The surface this binder covered was a mostly helical patch on the general stress protein CsbD from Chryseobacterium, where aromatic and aliphatic side chains lay among charged ones. The binder was a nanobody, numbered here sequentially along its chain rather than by an antibody scheme. All structures were computed, and whether an edit strengthened or weakened binding was likewise predicted, never measured.

The target sequence was: METNHNRPRIPFKITGDWKTQSKQLKEKFSVLTDWDLLFTEGKERELIEKVGNRLRKNREEVIDLLKYMNLSSI

The starting nanobody was: QVQLQESGGGLVQAGGSLRLSCAASEHPVIYLVLGWFRQAPGKEREFVAAISASGGSTYYADSVKGRFTISRDNAKRTQYLQMSSLKPEDTAVYYCAAKLPGPLSSREEDYLYWGQGTQVTVSS

This is the structural model for those sequences.
């Protein structure tokens, strides 16, 4: 049992316009398919895993990518 | 989009030290992998070092291991290359670069954004 460090990480949430963000991802990474980017609210983990598997990125790298794309979408 | 600008280059004696900085124009750079490359006259541009977005992972070319340290300060949107024990062979134009999140990479084609370079000259 770990020590009593009760500091849960805040779960990553997709915010903003996913339709626009996913289009930009496909433009940057042509290997991504509409299947890879299919997202249902609350299913962020599954999306992260699919994108990570396709792009050979771990969870942290995918989250950083999604944050980057969100801030750069304008 | 992301614009990078190196500074801190100059003339230094062999055995000396120099710290290069690379400032980024926009906040989203804090999520990118950052790196340094260099190009000596008449040679191809070669990898020097890379650092993960968090700063938790680094990767160095063999020729600079133990002498150069890459770091970043995301609050300032700036990365650094601390160069020590400099040799005349380190003379080159040094470029900072950024790539989309992913594994650290020594391949220049993986990097999307590039600075314009800063000259480092190491005299014997």
């Amino acid at each position: 049992m770990e020590t009593n460090h009760n500091r849960p990480r805040i779960p990553f949430k997709i915010t903003g316009d996913w339709k626009t963000q996913s289009k930009q991802l496909k433009e940057k990474f042509s290997v991504l398919t509409d299947w890879d980017l299919l997202f249902t609210e609350g299913k962020e983990r599954e999306l992260i895993e699919k994108v990570g598997n396709r792009l050979r990125k771990n969870r942290e790298e995918v989250i950083d990518l999604l944050k980057y794309m969100n801030l750069s979408s304008i | 989009q992301v614009q990078l600008q190196e500074s801190g280059g100059g003339l230094v004696q062999a055995g000396g030290s120099l710290r290069l900085s690379c400032a980024a124009s926009e906040h989203p750079v804090i999520y990118l992998v950052l790196g340094w490359f260099r190009q000596a006259p008449g040679k191809e541009r070669e990898f020097v070092a890379a650092i993960s977005a968090s700063g938790g992972s680094t990767y160095y070319a063999d020729s600079v291991k133990g002498r150069f340290t890459i770091s970043r300060d995301n609050a300032k949107r700036t990365q650094y290359l601390q160069m020590s024990s400099l040799k005349p062979e380190d003379t080159a134009v040094y470029y900072c670069a950024a790539k989309l999140p992913g594994p650290l990479s020594s391949r220049e084609e993986d990097y999307l954004y590039w600075g314009q370079g800063t000259q480092v000259t190491v005299s014997s």

At the outset, the binder's CDR1 gathered around the target's Tyr68. Pro28, Tyr31 and Leu32 all lay against it, with Pro28 also reaching target Leu71, and Tyr31 reaching Asp64, Lys67 and Leu71. From CDR3, Leu100 rested on target Lys28, Phe29 and Tyr68, and Tyr113 hydrogen-bonded to Tyr68. Pro101 sat against target Glu61, Asp64 and Leu65, its backbone hydrogen-bonded to Lys57. Each step edited the incumbent, the best design up to that point.

With Pro28→Ala in CDR1 and Ala53→Ser in CDR2, the binder's predicted hold on the target tightened. Ala28 kept proline's contacts with target Tyr68 and Leu71. Position 53 had only grazed target Asp64, but serine offered that carboxylate a hydroxyl and formed a hydrogen bond. This was a plausible source of the gain, though the edits were not tested apart. Both were carried forward.

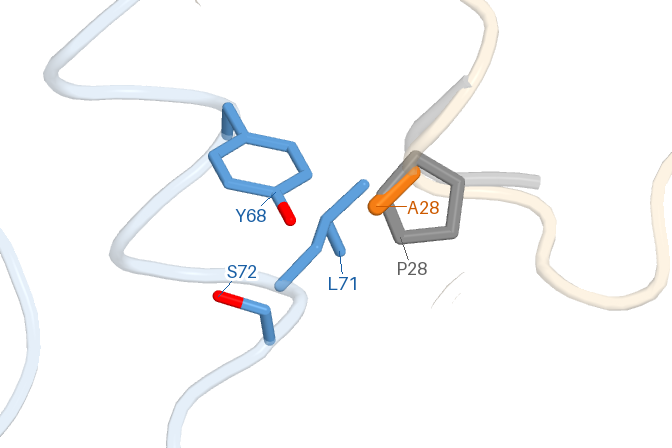
Pro28→Ala is shown beside target Tyr68, Leu71 and Ser72, with the old side chain gray, the new one orange and target residues blue. In every panel, a dashed line is a polar contact in that particular model; the description keeps to bonds found in a majority of the models.

With Leu32→Ala and Tyr113→Phe applied, predicted binding was greatly reduced. The variant could not be placed reliably on the target. Alanine shortened a side chain that had leaned on target Tyr68, and phenylalanine lacked the hydroxyl for hydrogen bonding to it. Either could have mattered, and the incumbent stayed.

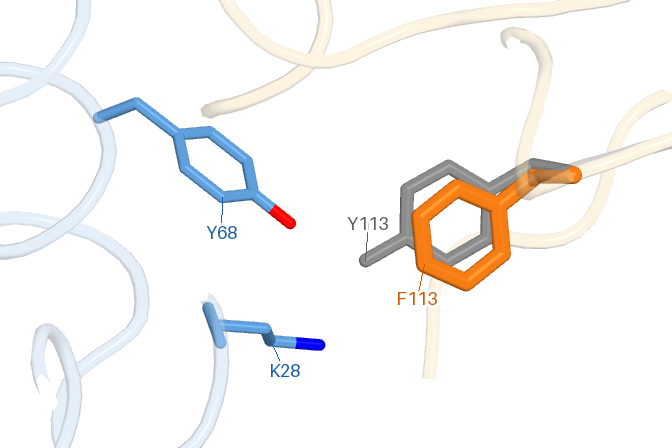
Tyr113→Phe is laid onto the earlier pose, near target Lys28 and Tyr68.

For Leu112→Glu with Tyr113→Ser, both in CDR3, the computed result was a gain over the incumbent. Leu112 had made no lasting contact, whereas glutamate formed a salt bridge with target Lys28. Ser113 gave up the hydrogen bond to Tyr68, so that bond was dispensable, at least in this company. In hindsight, that cast more suspicion on Leu32→Ala in the previous step. Both new edits joined the incumbent.

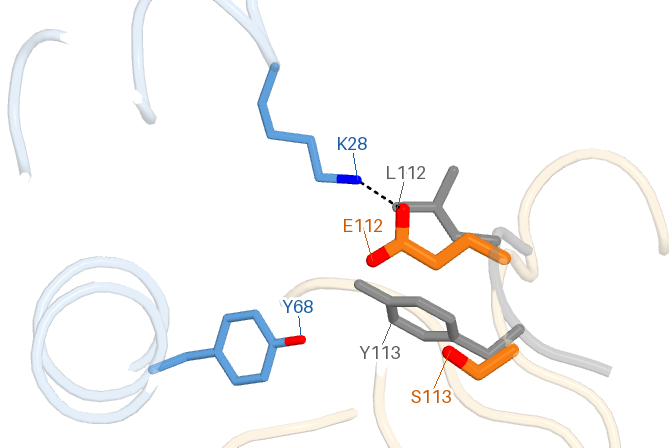
Leu112→Glu and Tyr113→Ser are shown with target Lys28 and Tyr68.

With Pro101→Glu and Pro103→Arg, the modelled hold loosened sharply. No dependable binding pose emerged. Pro101 had nestled beside target Glu61 and Asp64, unwelcoming neighbours for another acid, while Pro103 had merely brushed Glu61. Removing both prolines may also have let CDR3 lose its shape. Neither edit was kept.

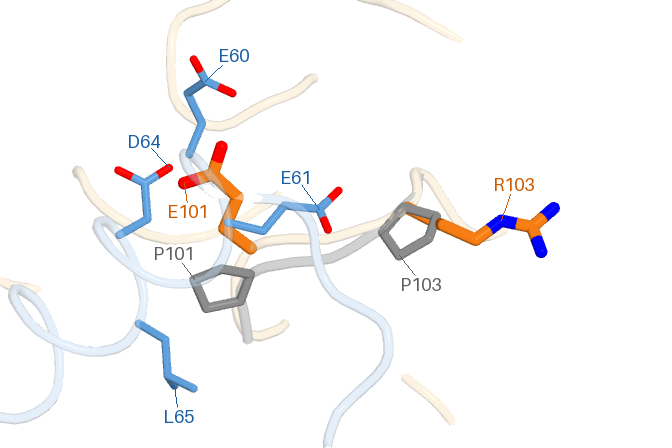
Pro101→Glu and Pro103→Arg are laid onto the earlier pose, by target Glu60, Glu61, Asp64 and Leu65.

After Ser53→Lys and Pro101→Leu, binding was expected to be much weaker. Lysine might in principle have paired with target Asp64, as Ser53 had, and leucine might have suited Leu65, yet the complex was left uncertain. Perhaps the longer side chains did not fit, or the loop needed proline's ring. The incumbent stood.

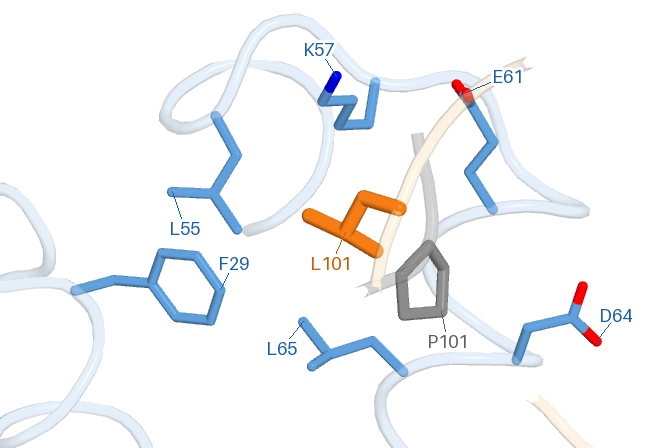
Pro101→Leu is shown among target Lys57, Glu61, Asp64 and Leu65.

The Tyr31→Gln and Leu32→Phe variant came out as a large predicted loss. It had no trustworthy pose. Glutamine removed a broad ring that had spanned target Asp64, Lys67, Tyr68 and Leu71, while phenylalanine added bulk against Tyr68. Either could have upset the fit of CDR1, and both were dropped.

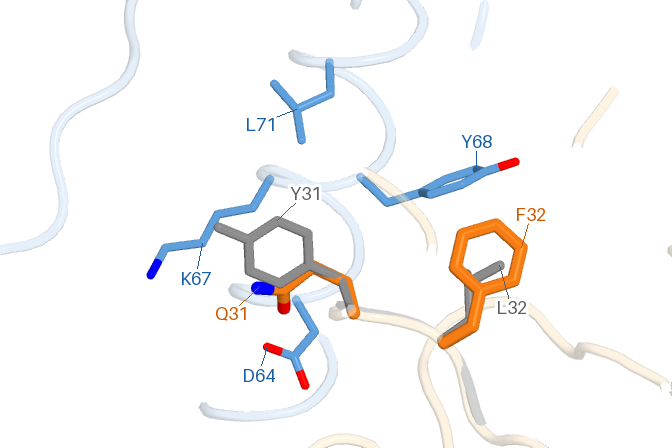
Tyr31→Gln and Leu32→Phe are laid onto the earlier pose, against target Asp64, Lys67, Tyr68 and Leu71.

With Tyr31→Arg and Pro103→Asn, the predicted grip loosened. Arg31 still lay along target Asp64, Lys67 and Tyr68, and formed a salt bridge with Asp64. However, it lost Leu71 and brought its positive charge close to Lys67, which probably offset the bridge. Asn103 skimmed Glu61 as proline had, and the binder's Leu100 picked up target Leu65. The incumbent remained.

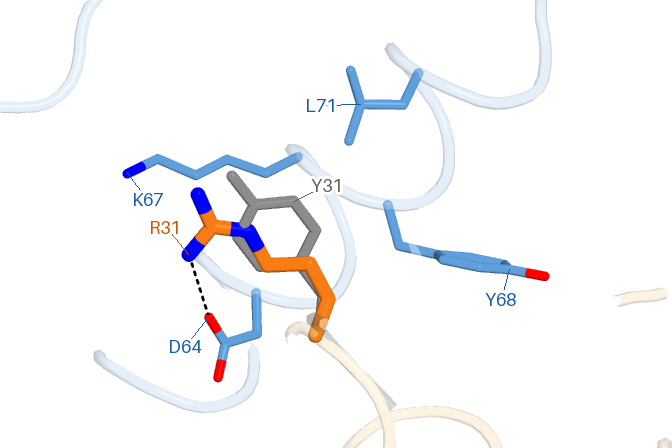
Tyr31→Arg is shown with target Asp64, Lys67, Tyr68 and Leu71.

Once Ala28→Val and Leu32→Phe were applied, computed binding fell steeply. Locally little changed: Val28 still met target Tyr68 and Leu71, and Phe32 still met Tyr68. But in CDR3, Pro101 lost target Glu61, Glu112 lost its salt bridge with target Lys28, and the binder's Lys99 came close to the like-charged Lys57. Extra bulk in CDR1 may have shifted the whole binder. The pair was discarded.

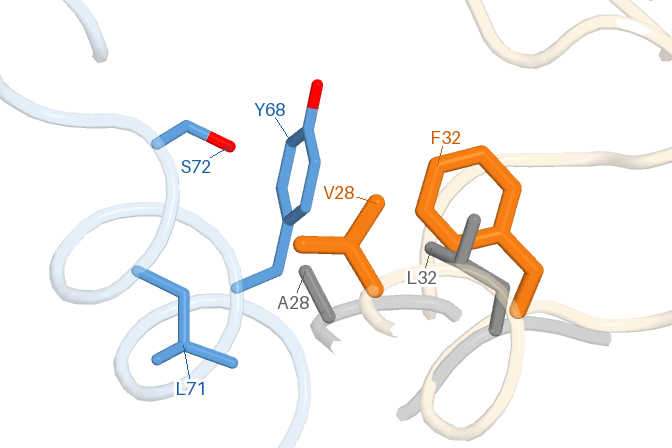
Ala28→Val and Leu32→Phe are shown beside target Tyr68, Leu71 and Ser72.

For Leu32→Phe with Leu100→Thr, the prediction was a heavy loss relative to the incumbent. Phe32 stayed on target Tyr68, but the shorter Thr100 kept only Lys28, letting go of Phe29 and Tyr68. The binder's Ala28 also lost Leu71, and Pro101 again lost Glu61. That repeated slip suggested Phe32 was disturbing the fit, although it was never tried alone. Neither edit survived.

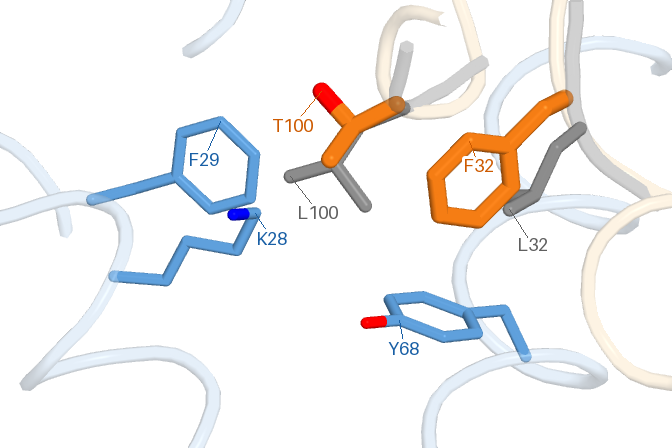
Leu100→Thr and Leu32→Phe are shown with target Lys28, Phe29 and Tyr68.

With Leu32→Met, Gly102→Asp and Glu112→Ala, the modelled hold slackened severely. The binder found no convincing position. Alanine could not form the salt bridge with target Lys28, methionine reshaped a contact with Tyr68, and aspartate put an acid where glycine had just skirted Lys57 and Glu61. The blame could not be divided, and the incumbent stayed.

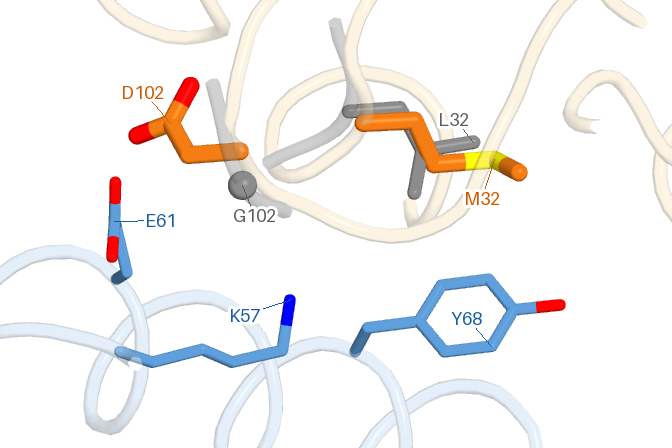
Gly102→Asp and Leu32→Met are shown with target Lys57, Glu61 and Tyr68.

With Pro101→Ile and Glu112→Asn in place, binding was predicted to be far weaker. The docking arrangement was again unresolved. Isoleucine remained nonpolar beside target Leu65 but lacked the ring that may have set up the backbone bond to Lys57. Asparagine had no charge to offer target Lys28. Both were set aside.

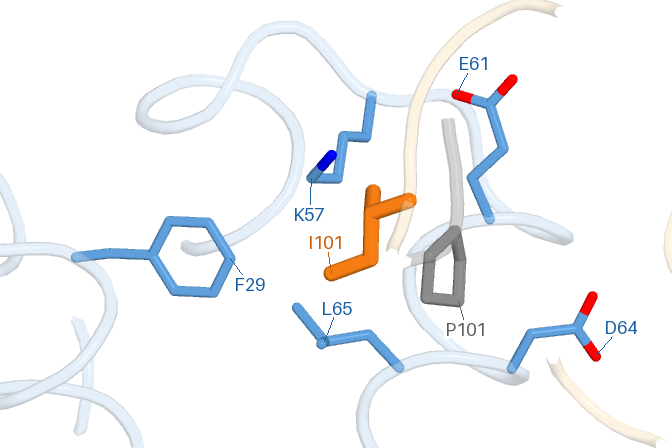
Pro101→Ile is laid onto the earlier pose, among target Lys57, Glu61, Asp64 and Leu65.

The combination of Ala28→Ile, Ser53→Ala and Leu100→Arg gave a large computed loss. No reliable complex was obtained. Alanine removed the hydroxyl that had bonded to target Asp64, isoleucine added bulk by Tyr68 and Leu71, and arginine placed a positive charge where leucine had touched target Lys28. Any of these might have hurt, and none was retained.

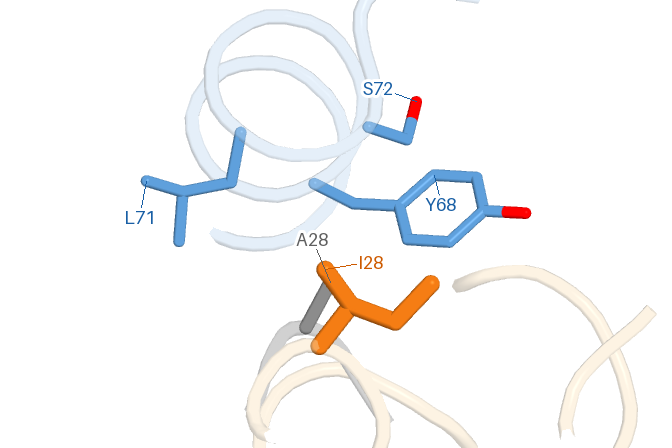
Ala28→Ile is shown beside target Tyr68, Leu71 and Ser72.

With Ser53→Asp, Leu100→Met and Pro101→Asn, the expected hold loosened greatly. The pose could not be established. Asp53 would have faced target Asp64 with a like charge in place of a hydrogen-bond donor, and Asn101 gave up proline's nonpolar ring beside Leu65. Methionine was the mildest change chemically, but its effect could not be separated. The incumbent held.

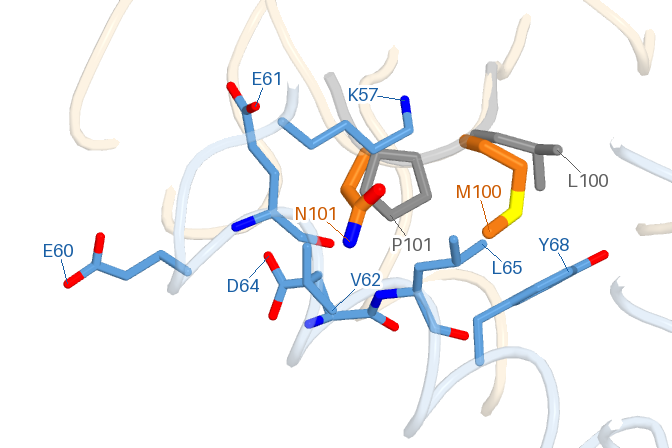
Leu100→Met and Pro101→Asn are laid onto the earlier pose, near target Lys57, Glu61, Asp64, Leu65 and Tyr68.

With Tyr31→Glu and Leu100→Asn applied, modelled binding was strongly reduced. This variant also lacked a credible pose. Both original side chains had covered target Tyr68, and their smaller, polar replacements were probably poor partners for its ring. Glu31 would also have been near target Asp64. Neither went forward.

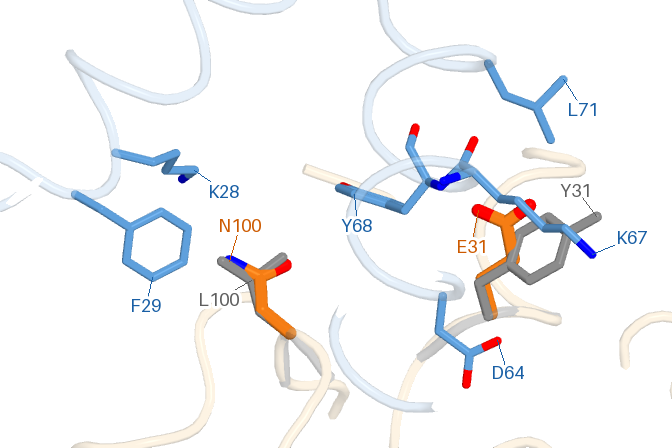
Tyr31→Glu and Leu100→Asn are laid onto the earlier pose, by target Lys28, Phe29, Asp64, Lys67, Tyr68 and Leu71.

For Ala28→Phe, Tyr31→His and Pro101→Trp together, the predicted result fell far below the incumbent. Where the binder sat was unclear. Large rings replaced compact residues beside target Leu71 and Leu65, which suggested crowding, while histidine offered less surface than tyrosine across Asp64, Lys67, Tyr68 and Leu71. All were rejected.

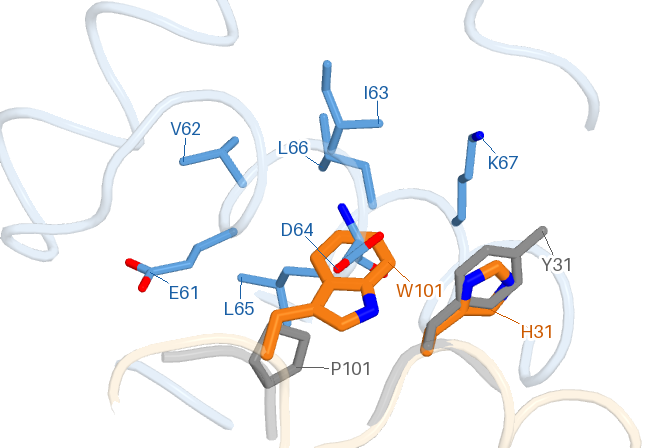
Pro101→Trp and Tyr31→His are laid onto the earlier pose, along target Glu61, Asp64, Leu65 and Lys67.

With Tyr31→Phe and Pro101→Arg, the computed grip weakened drastically. No pose could be trusted. Phenylalanine preserved the ring that had lain on target Tyr68, so suspicion fell more on losing Pro101, even though arginine's charge complemented Glu61 and Asp64. A role for the tyrosine hydroxyl could not be excluded. The incumbent was unchanged.

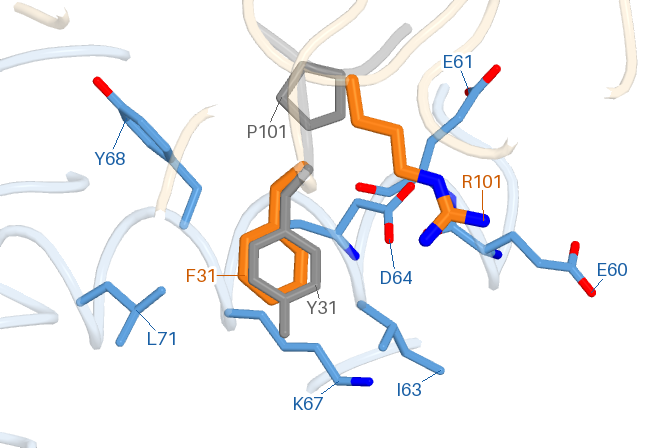
Tyr31→Phe and Pro101→Arg are laid onto the earlier pose, near target Glu61, Asp64, Lys67, Tyr68 and Leu71.

With Ser52→Asn, Leu100→Met and Asp110→Glu applied, predicted binding was enhanced. Met100 kept target Lys28 and Tyr68 but lost Phe29. Position 52 in CDR2 and position 110 in CDR3 made no persistent target contact before or after, so the contacts did not explain the gain. Methionine was evidently acceptable here, which pointed to its companions in the earlier loss. These edits were all adopted.

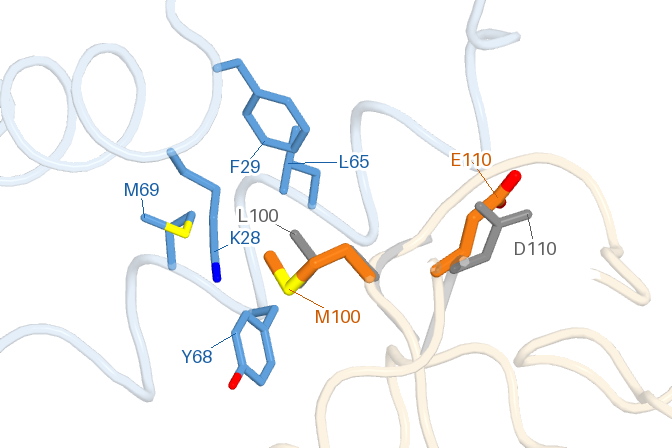
Leu100→Met and Asp110→Glu are shown with target Lys28, Phe29, Leu65 and Tyr68.

That design was the best overall, carrying Ala28, Asn52, Ser53, Met100, Glu110, Glu112 and Ser113. It was predicted to bind far better than the start, although its modelled interface was only moderately certain.

Its sequence was: QVQLQESGGGLVQAGGSLRLSCAASEHAVIYLVLGWFRQAPGKEREFVAAINSSGGSTYYADSVKGRFTISRDNAKRTQYLQMSSLKPEDTAVYYCAAKMPGPLSSREEEYESWGQGTQVTVSS

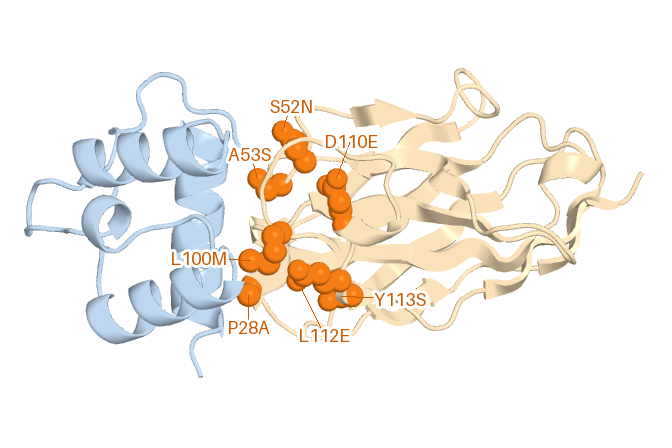
The whole final complex is shown with the target pale blue, the binder pale orange and the side chains that differ from the start as orange spheres.

What, then, did this target want? The edits always came in groups, so the lessons were inferences. The predictions favored close, largely nonpolar cover for target Tyr68 and Leu71, supplied by a small residue at binder position 28, tyrosine at 31, leucine at 32, and methionine or leucine at 100. They favored proline at 101, seated against target Glu61, Asp64 and Leu65 with its backbone bonded to Lys57. Around that core, they favored a small hydrogen-bond donor at 53 for target Asp64 and an acid at 112 for target Lys28, while tyrosine at 113 could be spared. They argued against extra bulk at 28 or 32, short polar or charged residues at 100, like charges facing target Asp64, Lys67 or Lys28, and replacing Tyr31, Leu32 or Pro101, since every variant that did so fared worse.